The target is a conserved protein from Lactobacillus crispatus, or possibly one domain of it: MYKIVFYQDKNGRREVEEYLKRISSSKQLNDKRVAGKLCYQLELLELLGPQIEYPQARFLRGLKYPIWELRPLPERVFFIAWQKDNFVLLSHYTKDQNKTDIKQLNHAIRLADDWFERFGK

The starting binder is a nanobody of 121 residues: QVQLVESGGGLVQPGGSLRLSCAASGFTFSNYAMYWVRQPPGKGLEWVSGIFASGSIKIYADSVEGRFTIIRDNDKKMVYLQMTSLKTEDTAVYYCAKGGGIGEQLEGNYEGQGTQVTVSS

The two are predicted to dock like this:
């Protein structure tokens, strides 16, 4: 079984963990639906690891790091593998158009840079 | 069939401690996240805490973080909520809930009678 780790910046902020807590506590129907989907996908990631399948997760090709995305639509959560049997959840965003948002992807890459610099590969 | 049986509630003074238990049956317990929700008197359900299948992720509502600890025992098919520094606003019926299923809402997965916690002088 795999372990999931939340990215934490130098100030201790955990963007994805804070998001998950917020939507899990929300009374808004759309937030409840995303929370259910995200929790299910995290359960699959713990169980299956890199064998998790589309449409639950997708591997992103041609990047500095082997970044994946979880798909609790319309949200995305970027993550990477780290050491043996760990996955680090980096960032999240709402996809409101068909194109990949390069700013959001670059943000995830910067968080991965920071994580590996502080904690090693 | 899924069964969740809560226990361990009672009357405690403010600042006191209590440990709730949830016995699970009728599903592969070790594959699912488990949650605690509560219903304060005259109010709707509110999410309290969650623990994922591996135990590597524990999440808490802001109102209980630092005071409550969620724990699971996959061998015994049990989930617990260790409550400390209890406040009168923690008075509620507490339910455990099973995770899982694409698009399922967290609050819709509880099956038990709940267990009453009353925090009063």
């Amino acid at each position: 079984m795999y372990k999931i780790v939340f990215y934490q910046d130098k100030n201790g902020r955990r963007e994805v963990e804070e998001y998950l807590k917020r939507i899990s506590s929300s009374k808004q129907l759309n937030d409840k639906r995303v929370a259910g989907k995200l929790c299910y996908q995290l359960e699959l990631l713990e169980l299956l690891g890199p064998q998790i399948e589309y449409p639950q997760a997708r591997f992103l090709r041609g990047l500095k790091y082997p970044i994946w995305e979880l798909r609790p639509l319309p949200e995305r959560v970027f993550f990477i593998a780290w050491q043996k049997d760990n996955f680090v959840l980096l960032s999240h965003y709402t996809k409101d158009q068909n194109k990949t948002d390069i700013k959001q992807l670059n943000h995830a890459i910067r968080l991965a840079d920071d994580w590996f610099e502080r904690f090693g590969k | 069939q899924v069964q969740l049986v809560e226990s361990g509630g009672g009357l405690v003074q403010p600042g006191g401690s209590l440990r709730l238990s949830c016995a699970a049956s009728g599903f592969t317990f070790s594959n699912y996240a488990m949650y605690w929700v509560r219903q304060p008197p005259g109010k709707g359900l509110e999410w309290v805490s969650g623990i994922f299948a591996s135990g590597s992720i524990k999440i808490y509502a802001d109102s209980v973080e630092g005071r409550f600890t969620i724990i699971r025992d996959n061998d015994k098919k049990m989930v617990y909520l260790q409550m400390t520094s209890l406040k009168t606003e923690d008075t509620a019926v507490y339910y455990c809930a099973k995770g899982g299923g694409i698009g399922e809402q967290l609050e819709g997965n509880y099956e038990g009678q709940g267990t009453q916690v009353t925090v009063s002088s």

Residues are numbered sequentially along each chain, not by an antibody scheme. Every structure here is a prediction, and every binding outcome is inferred from those predictions without any measurement.

The site is mostly helical and combines a basic region (Lys21, Lys32), an acidic pair (Glu43, Glu46) and hydrophobic residues such as Ile4, Phe6, Leu20 and Leu42. In the starting model, binder Phe52 rests against target Cys39, Leu42 and both glutamates. Target Glu46 accepts hydrogen bonds from binder Ser54, Ser56 and the Ala53 backbone, and target Glu43 accepts one from the binder's Gly100 backbone. Binder Ile57 and Ile59 cover target Ile4, Phe6 and Leu20, while binder Asp62 and Glu65 pair with target Lys21.

The first round combines A33G, I102F and E107G and is computed to be unfavorable against the starting design, which remains the baseline. Binder position 33 exchanges packing against target Glu43 for a backbone hydrogen bond. Phe102 only grazes target Tyr40, where isoleucine had packed, and Gly107 gives up the salt bridge to target Lys32. These losses probably outweigh a new contact between binder Ile59 and target Lys21.

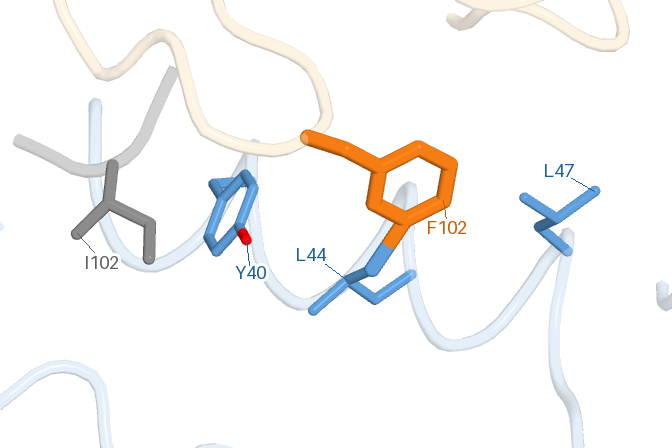
I102F with the old binder laid onto the new pose, showing the old side chain in gray, the new in orange, and target Tyr40, Leu44 and Leu47 in blue. These views use one predicted model apiece and draw its polar contacts as dashes; the text goes by what most predictions agree on, which may be fewer bonds.

In round two, Y32K, F52Y and S56M are predicted to be severely damaging. The binder can no longer be placed reliably, so only the old contacts offer clues. Binder Tyr32 was peripheral, but tyrosine at 52 adds a hydroxyl to a well-packed ring, and methionine at 56 cannot reproduce the serine's hydrogen bond to target Glu46.

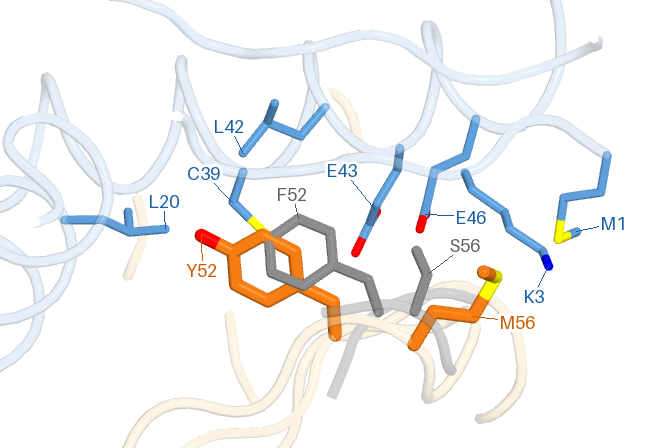
F52Y and S56M beside target Cys39, Leu42, Glu43 and Glu46.

Round three pairs I57Q with K58Y and is computed to be strongly unfavorable, again without a dependable model of the complex. Binder Lys58 scarcely reached target Glu17, whereas Ile57 lay against target Ile4 and Phe6. A polar amide may suit that hydrophobic patch poorly, although the two replacements cannot be separated.

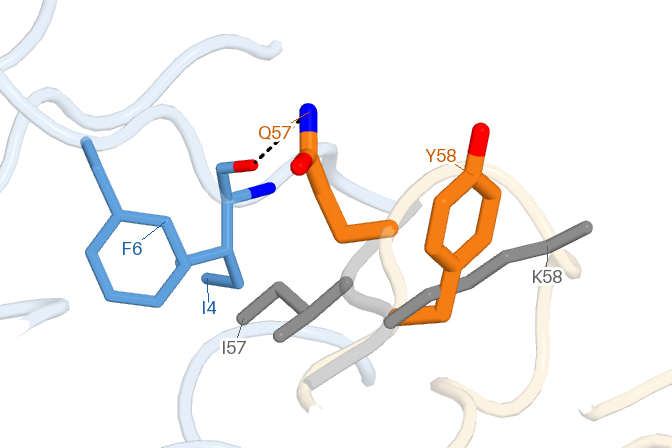
I57Q and K58Y with target Ile4 and Phe6.

A53N and I102E, in round four, are predicted to be highly advantageous and enter the baseline. Binder Asn53 keeps the alanine's contact with target Met1 and its backbone hydrogen bond to Glu46, while adding packing against Glu46 and a hydrogen bond to the backbone of target Glu43. Binder Glu102 still lies against target Tyr40 and now also bonds to target Gln56. Both replacements add a polar interaction without sacrificing packing, which plausibly explains their joint gain.

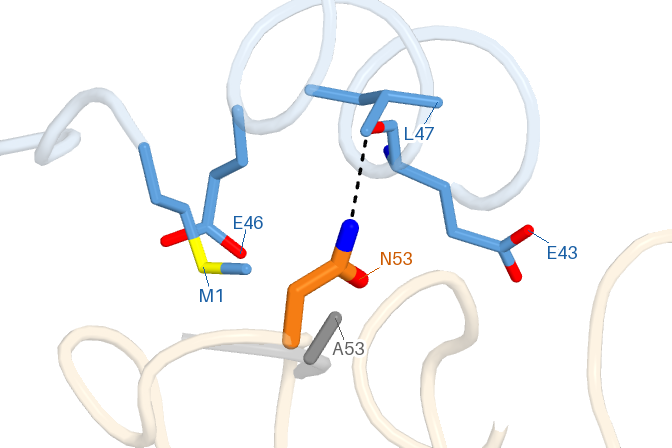
A53N among target Met1, Glu43, Glu46 and Leu47.

Round five introduces A33S and F52L, a pair computed to be unfavorable and not retained. Binder Ser33 makes a backbone hydrogen bond to target Glu43 in place of the alanine's packing. Leu52 keeps target Leu42 and reaches Glu46 but leaves Cys39 and Glu43, and binder Ser56 loses contact with target Lys3. Thinner packing around Glu43 may be responsible, though neither replacement can be blamed individually.

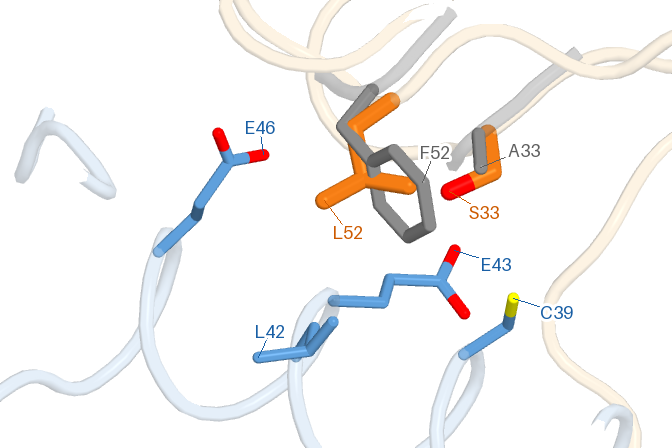
F52L and A33S facing target Cys39, Leu42, Glu43 and Glu46.

With S30N, Y32Q and E104P, round six is computed to be favorable, and all three are carried forward. Binder positions 30 and 32 stay at the margin. Pro104 settles against target Ser24 and Ala35, whereas the glutamate only brushed Gly36, and its ring may also stiffen the loop. Binder Gln105 gains a hydrogen bond to the backbone of target Ser24, and binder Ala33 and Asn53 engage target Glu43 more fully. The design improves even though binder Glu102 loses target Tyr40 and Gln56, and binder Leu106 loses target Ser24.

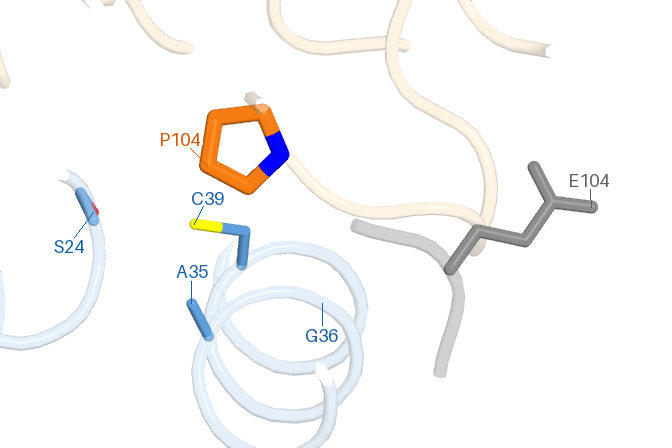
E104P near target Ser24, Ala35, Gly36 and Cys39, with the old binder laid onto the new pose.

The seventh round, comprising N30P, A33L and G101L, is predicted to be severely damaging and yields no trustworthy placement. Binder Ala33 sat directly against target Glu43, and Gly101 skimmed target Gly36 and Tyr40. Leucine may be too bulky at either position, and proline could distort the loop at 30.

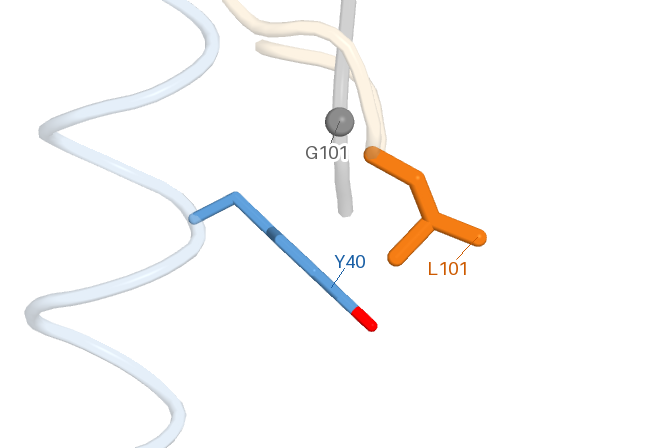
G101L next to target Tyr40.

In round eight, the combination of Y35R, G99P and L106T is computed to be strongly unfavorable. Binder Arg35 hardly meets target Cys39, which the tyrosine had covered, and Thr106 loses the leucine's contact with target Lys32. Pro99 remains marginal, but neighbouring Gly100 loses its hydrogen bond to target Glu43, and Pro104 leaves target Ser24 and Ala35. This pattern suggests a disturbance along the binder loop.

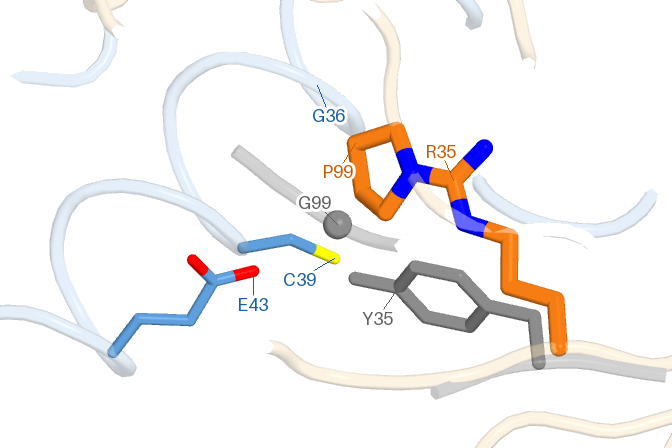
Y35R and G99P with target Gly36, Cys39 and Glu43.

S56I and L106Q, in round nine, are predicted to be tolerated, with essentially no net change, and the baseline stands. Binder Ile56 keeps contact with target Lys3 but cannot hydrogen-bond to Glu46, while Gln106 releases target Lys32. In possible compensation, binder Pro104 reaches target Cys39 and binder Glu107 forms a salt bridge with Lys32. The Ser56 hydroxyl appears dispensable in this setting.

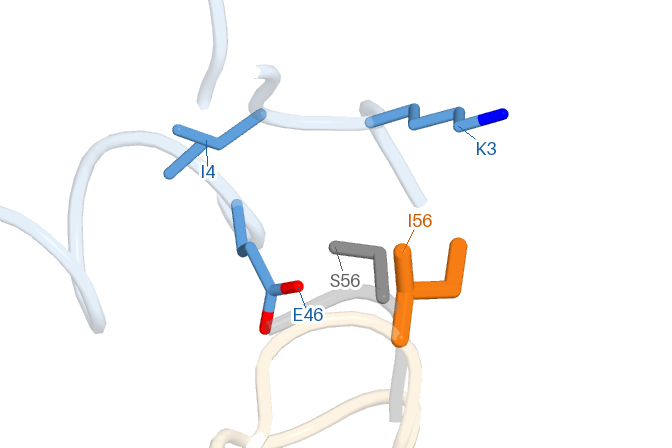
S56I beside target Lys3, Ile4 and Glu46.

Round ten makes the replacements Y35I and Q105T and is predicted to be severely damaging. Binder Ile35 has no stable partner in place of target Cys39. Thr105 leans on target Lys32, replacing the glutamine's hydrogen bonds to the backbone of target Ser24 and Ser26. The binder shifts: its Pro104 and Leu106 gain contacts with target Cys39 and Lys32, but its Asn31 and Ala33 separate from target Leu47 and Glu43. The tyrosine may have helped set the binding orientation.

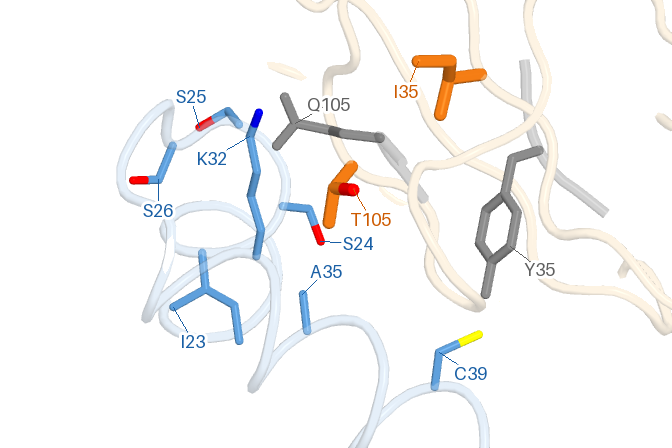
Q105T and Y35I with target Ser24, Ser26, Lys32 and Cys39.

For N30S, Y35N and E102D, in round eleven, the result is computed to be strongly unfavorable. Binder position 30 stays peripheral, Asp102 loses an already faint contact with target Gly36, and Asn35 fails to hold target Cys39. Binder Phe52 gains target Leu20, but Pro104 loses its packing and Gln105 its bond to target Ser24. Arginine, isoleucine and asparagine at 35 all forfeit the Cys39 packing, which suggests a need for the aromatic ring, although each comes with other replacements.

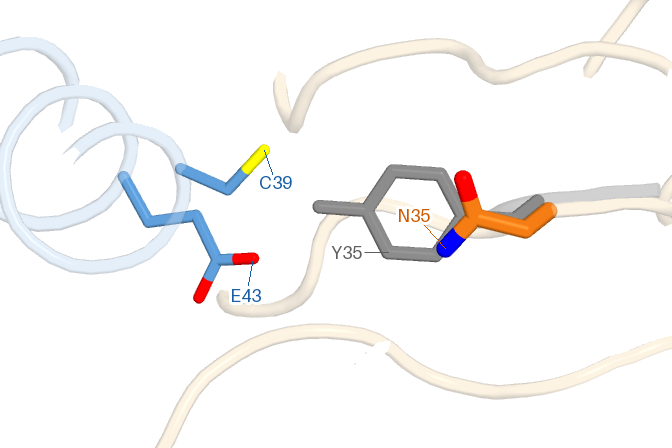
Y35N near target Cys39 and Glu43.

Round twelve joins S56R to G100S and is predicted to be severely damaging, leaving the binding orientation unresolved. Losing the bond from binder Ser56 to target Glu46 seems an insufficient explanation, since the isoleucine variant tolerates that loss. Arginine may instead be repelled by target Lys3, or a side chain at binder position 100 may upset the backbone hydrogen bond to target Glu43.

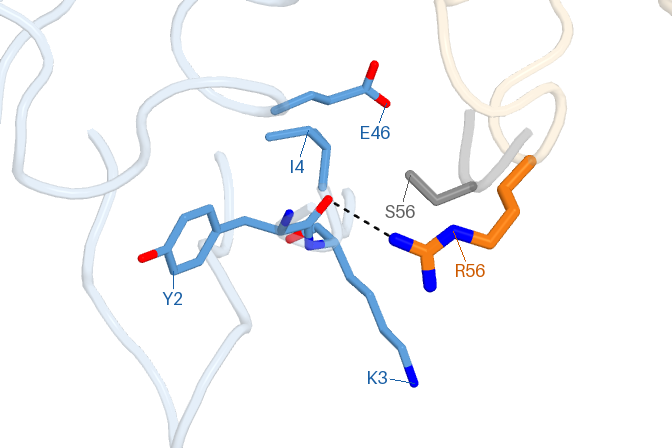
S56R among target Tyr2, Lys3, Ile4 and Glu46.

Together, F52R, P104Q and Q105D are computed to be strongly unfavorable in round thirteen, and no credible complex emerges. Binder Arg52 would bring a charge against hydrophobic target Leu42, Gln104 removes the proline's constraint, and the Asp105 side chain cannot donate hydrogen bonds to the target backbone as glutamine can. Any of these could contribute.

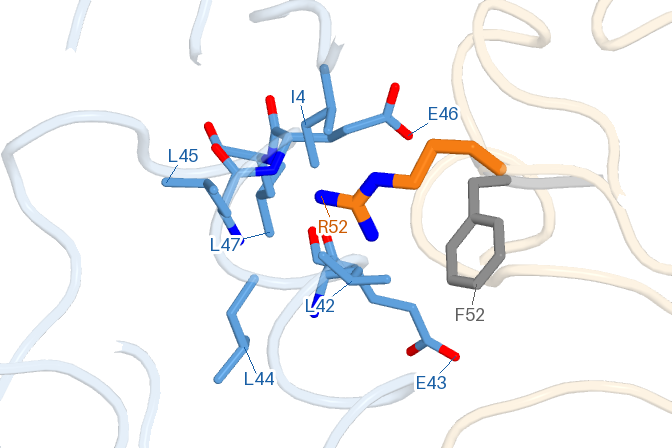
F52R near target Ile4, Leu42, Glu43 and Glu46, with the variant laid onto the baseline pose.

In round fourteen, F52L and Q105I are predicted to be advantageous and join the baseline. Binder Leu52 gives up target Cys39 but keeps Leu42 and Glu43 and adds Ile4 and Glu46. Ile105 trades the glutamine's hydrogen bonds for packing against target Ser24, Lys32 and Ala35, plus a hydrogen bond between its backbone and that of Lys32. Binder Pro104 moves from target Ser24 and Ala35 to Leu29, and binder Glu102 recovers target Tyr40 and Gln56. Because F52L also belongs to the unfavorable fifth round, either Ile105 supplies the gain or the leucine's value depends on its surroundings.

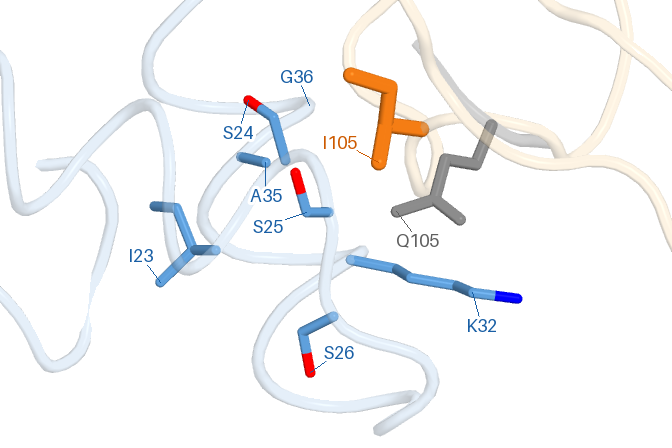
Q105I beside target Ser24, Ser26, Lys32 and Ala35.

Round fifteen, with A33D and I105D, is predicted to be severely damaging, and the binder has no reliable placement. Binder Asp33 would set a negative charge against target Glu43. Asp105 removes a packed hydrophobic side chain, and any attraction to nearby target Lys32 evidently fails to rescue the pair.

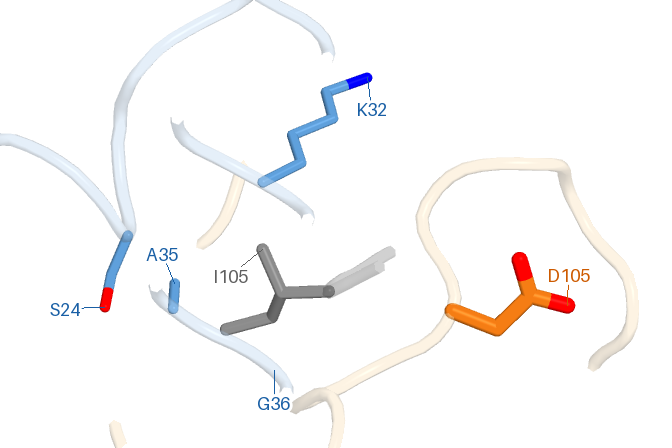
I105D with target Ser24, Lys32, Ala35 and Gly36, the variant being laid onto the baseline pose.

The best design is that of round fourteen, which carries S30N, Y32Q, F52L, A53N, I102E, E104P and Q105I. Its interface is modelled with confidence, and it is computed to be far more favorable than the start.

Its sequence is: QVQLVESGGGLVQPGGSLRLSCAASGFTFNNQAMYWVRQPPGKGLEWVSGILNSGSIKIYADSVEGRFTIIRDNDKKMVYLQMTSLKTEDTAVYYCAKGGGEGPILEGNYEGQGTQVTVSS

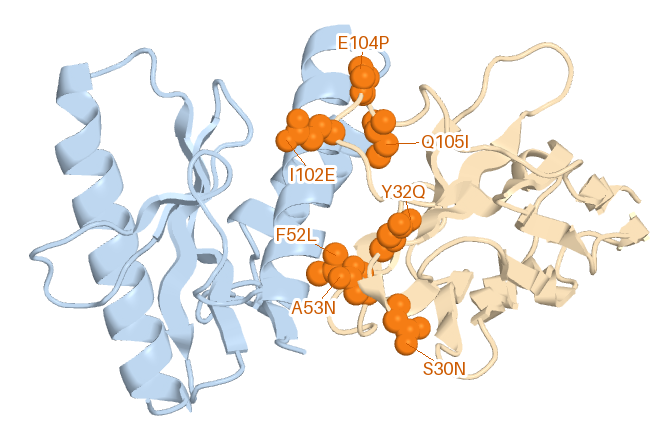
The final complex, with the target in pale blue, the binder in pale orange and the side chains that differ from the start as orange spheres.

The predictions favor a binder that surrounds target Glu43 and Glu46 with compact residues and neutral hydrogen-bond donors: Ala33, Asn53, Ser54 and Gly100, with serine at 56, where isoleucine is also tolerated. Beside this polar centre they favor binder Tyr35 against target Cys39, leucine or phenylalanine at 52 against target Leu42, and isoleucines at 57 and 59 over target Ile4, Phe6 and Leu20. Binder Trp47 covers target Ser24 and Ser25, while proline at 104 and a hydrophobic residue at 105 suit the surface around target Lys32. Acidic side chains fit where they have partners, at binder positions 62 and 65 opposite target Lys21 and at 102 beside target Tyr40 and Gln56.

Since every round changes several residues, these preferences remain inferences. Within that limit, the predictions favor keeping binder Tyr35 and the glycines at 99 to 101, and avoiding bulk or negative charge at 33, arginine at 52 or 56, a polar residue at 57 and aspartate at 105.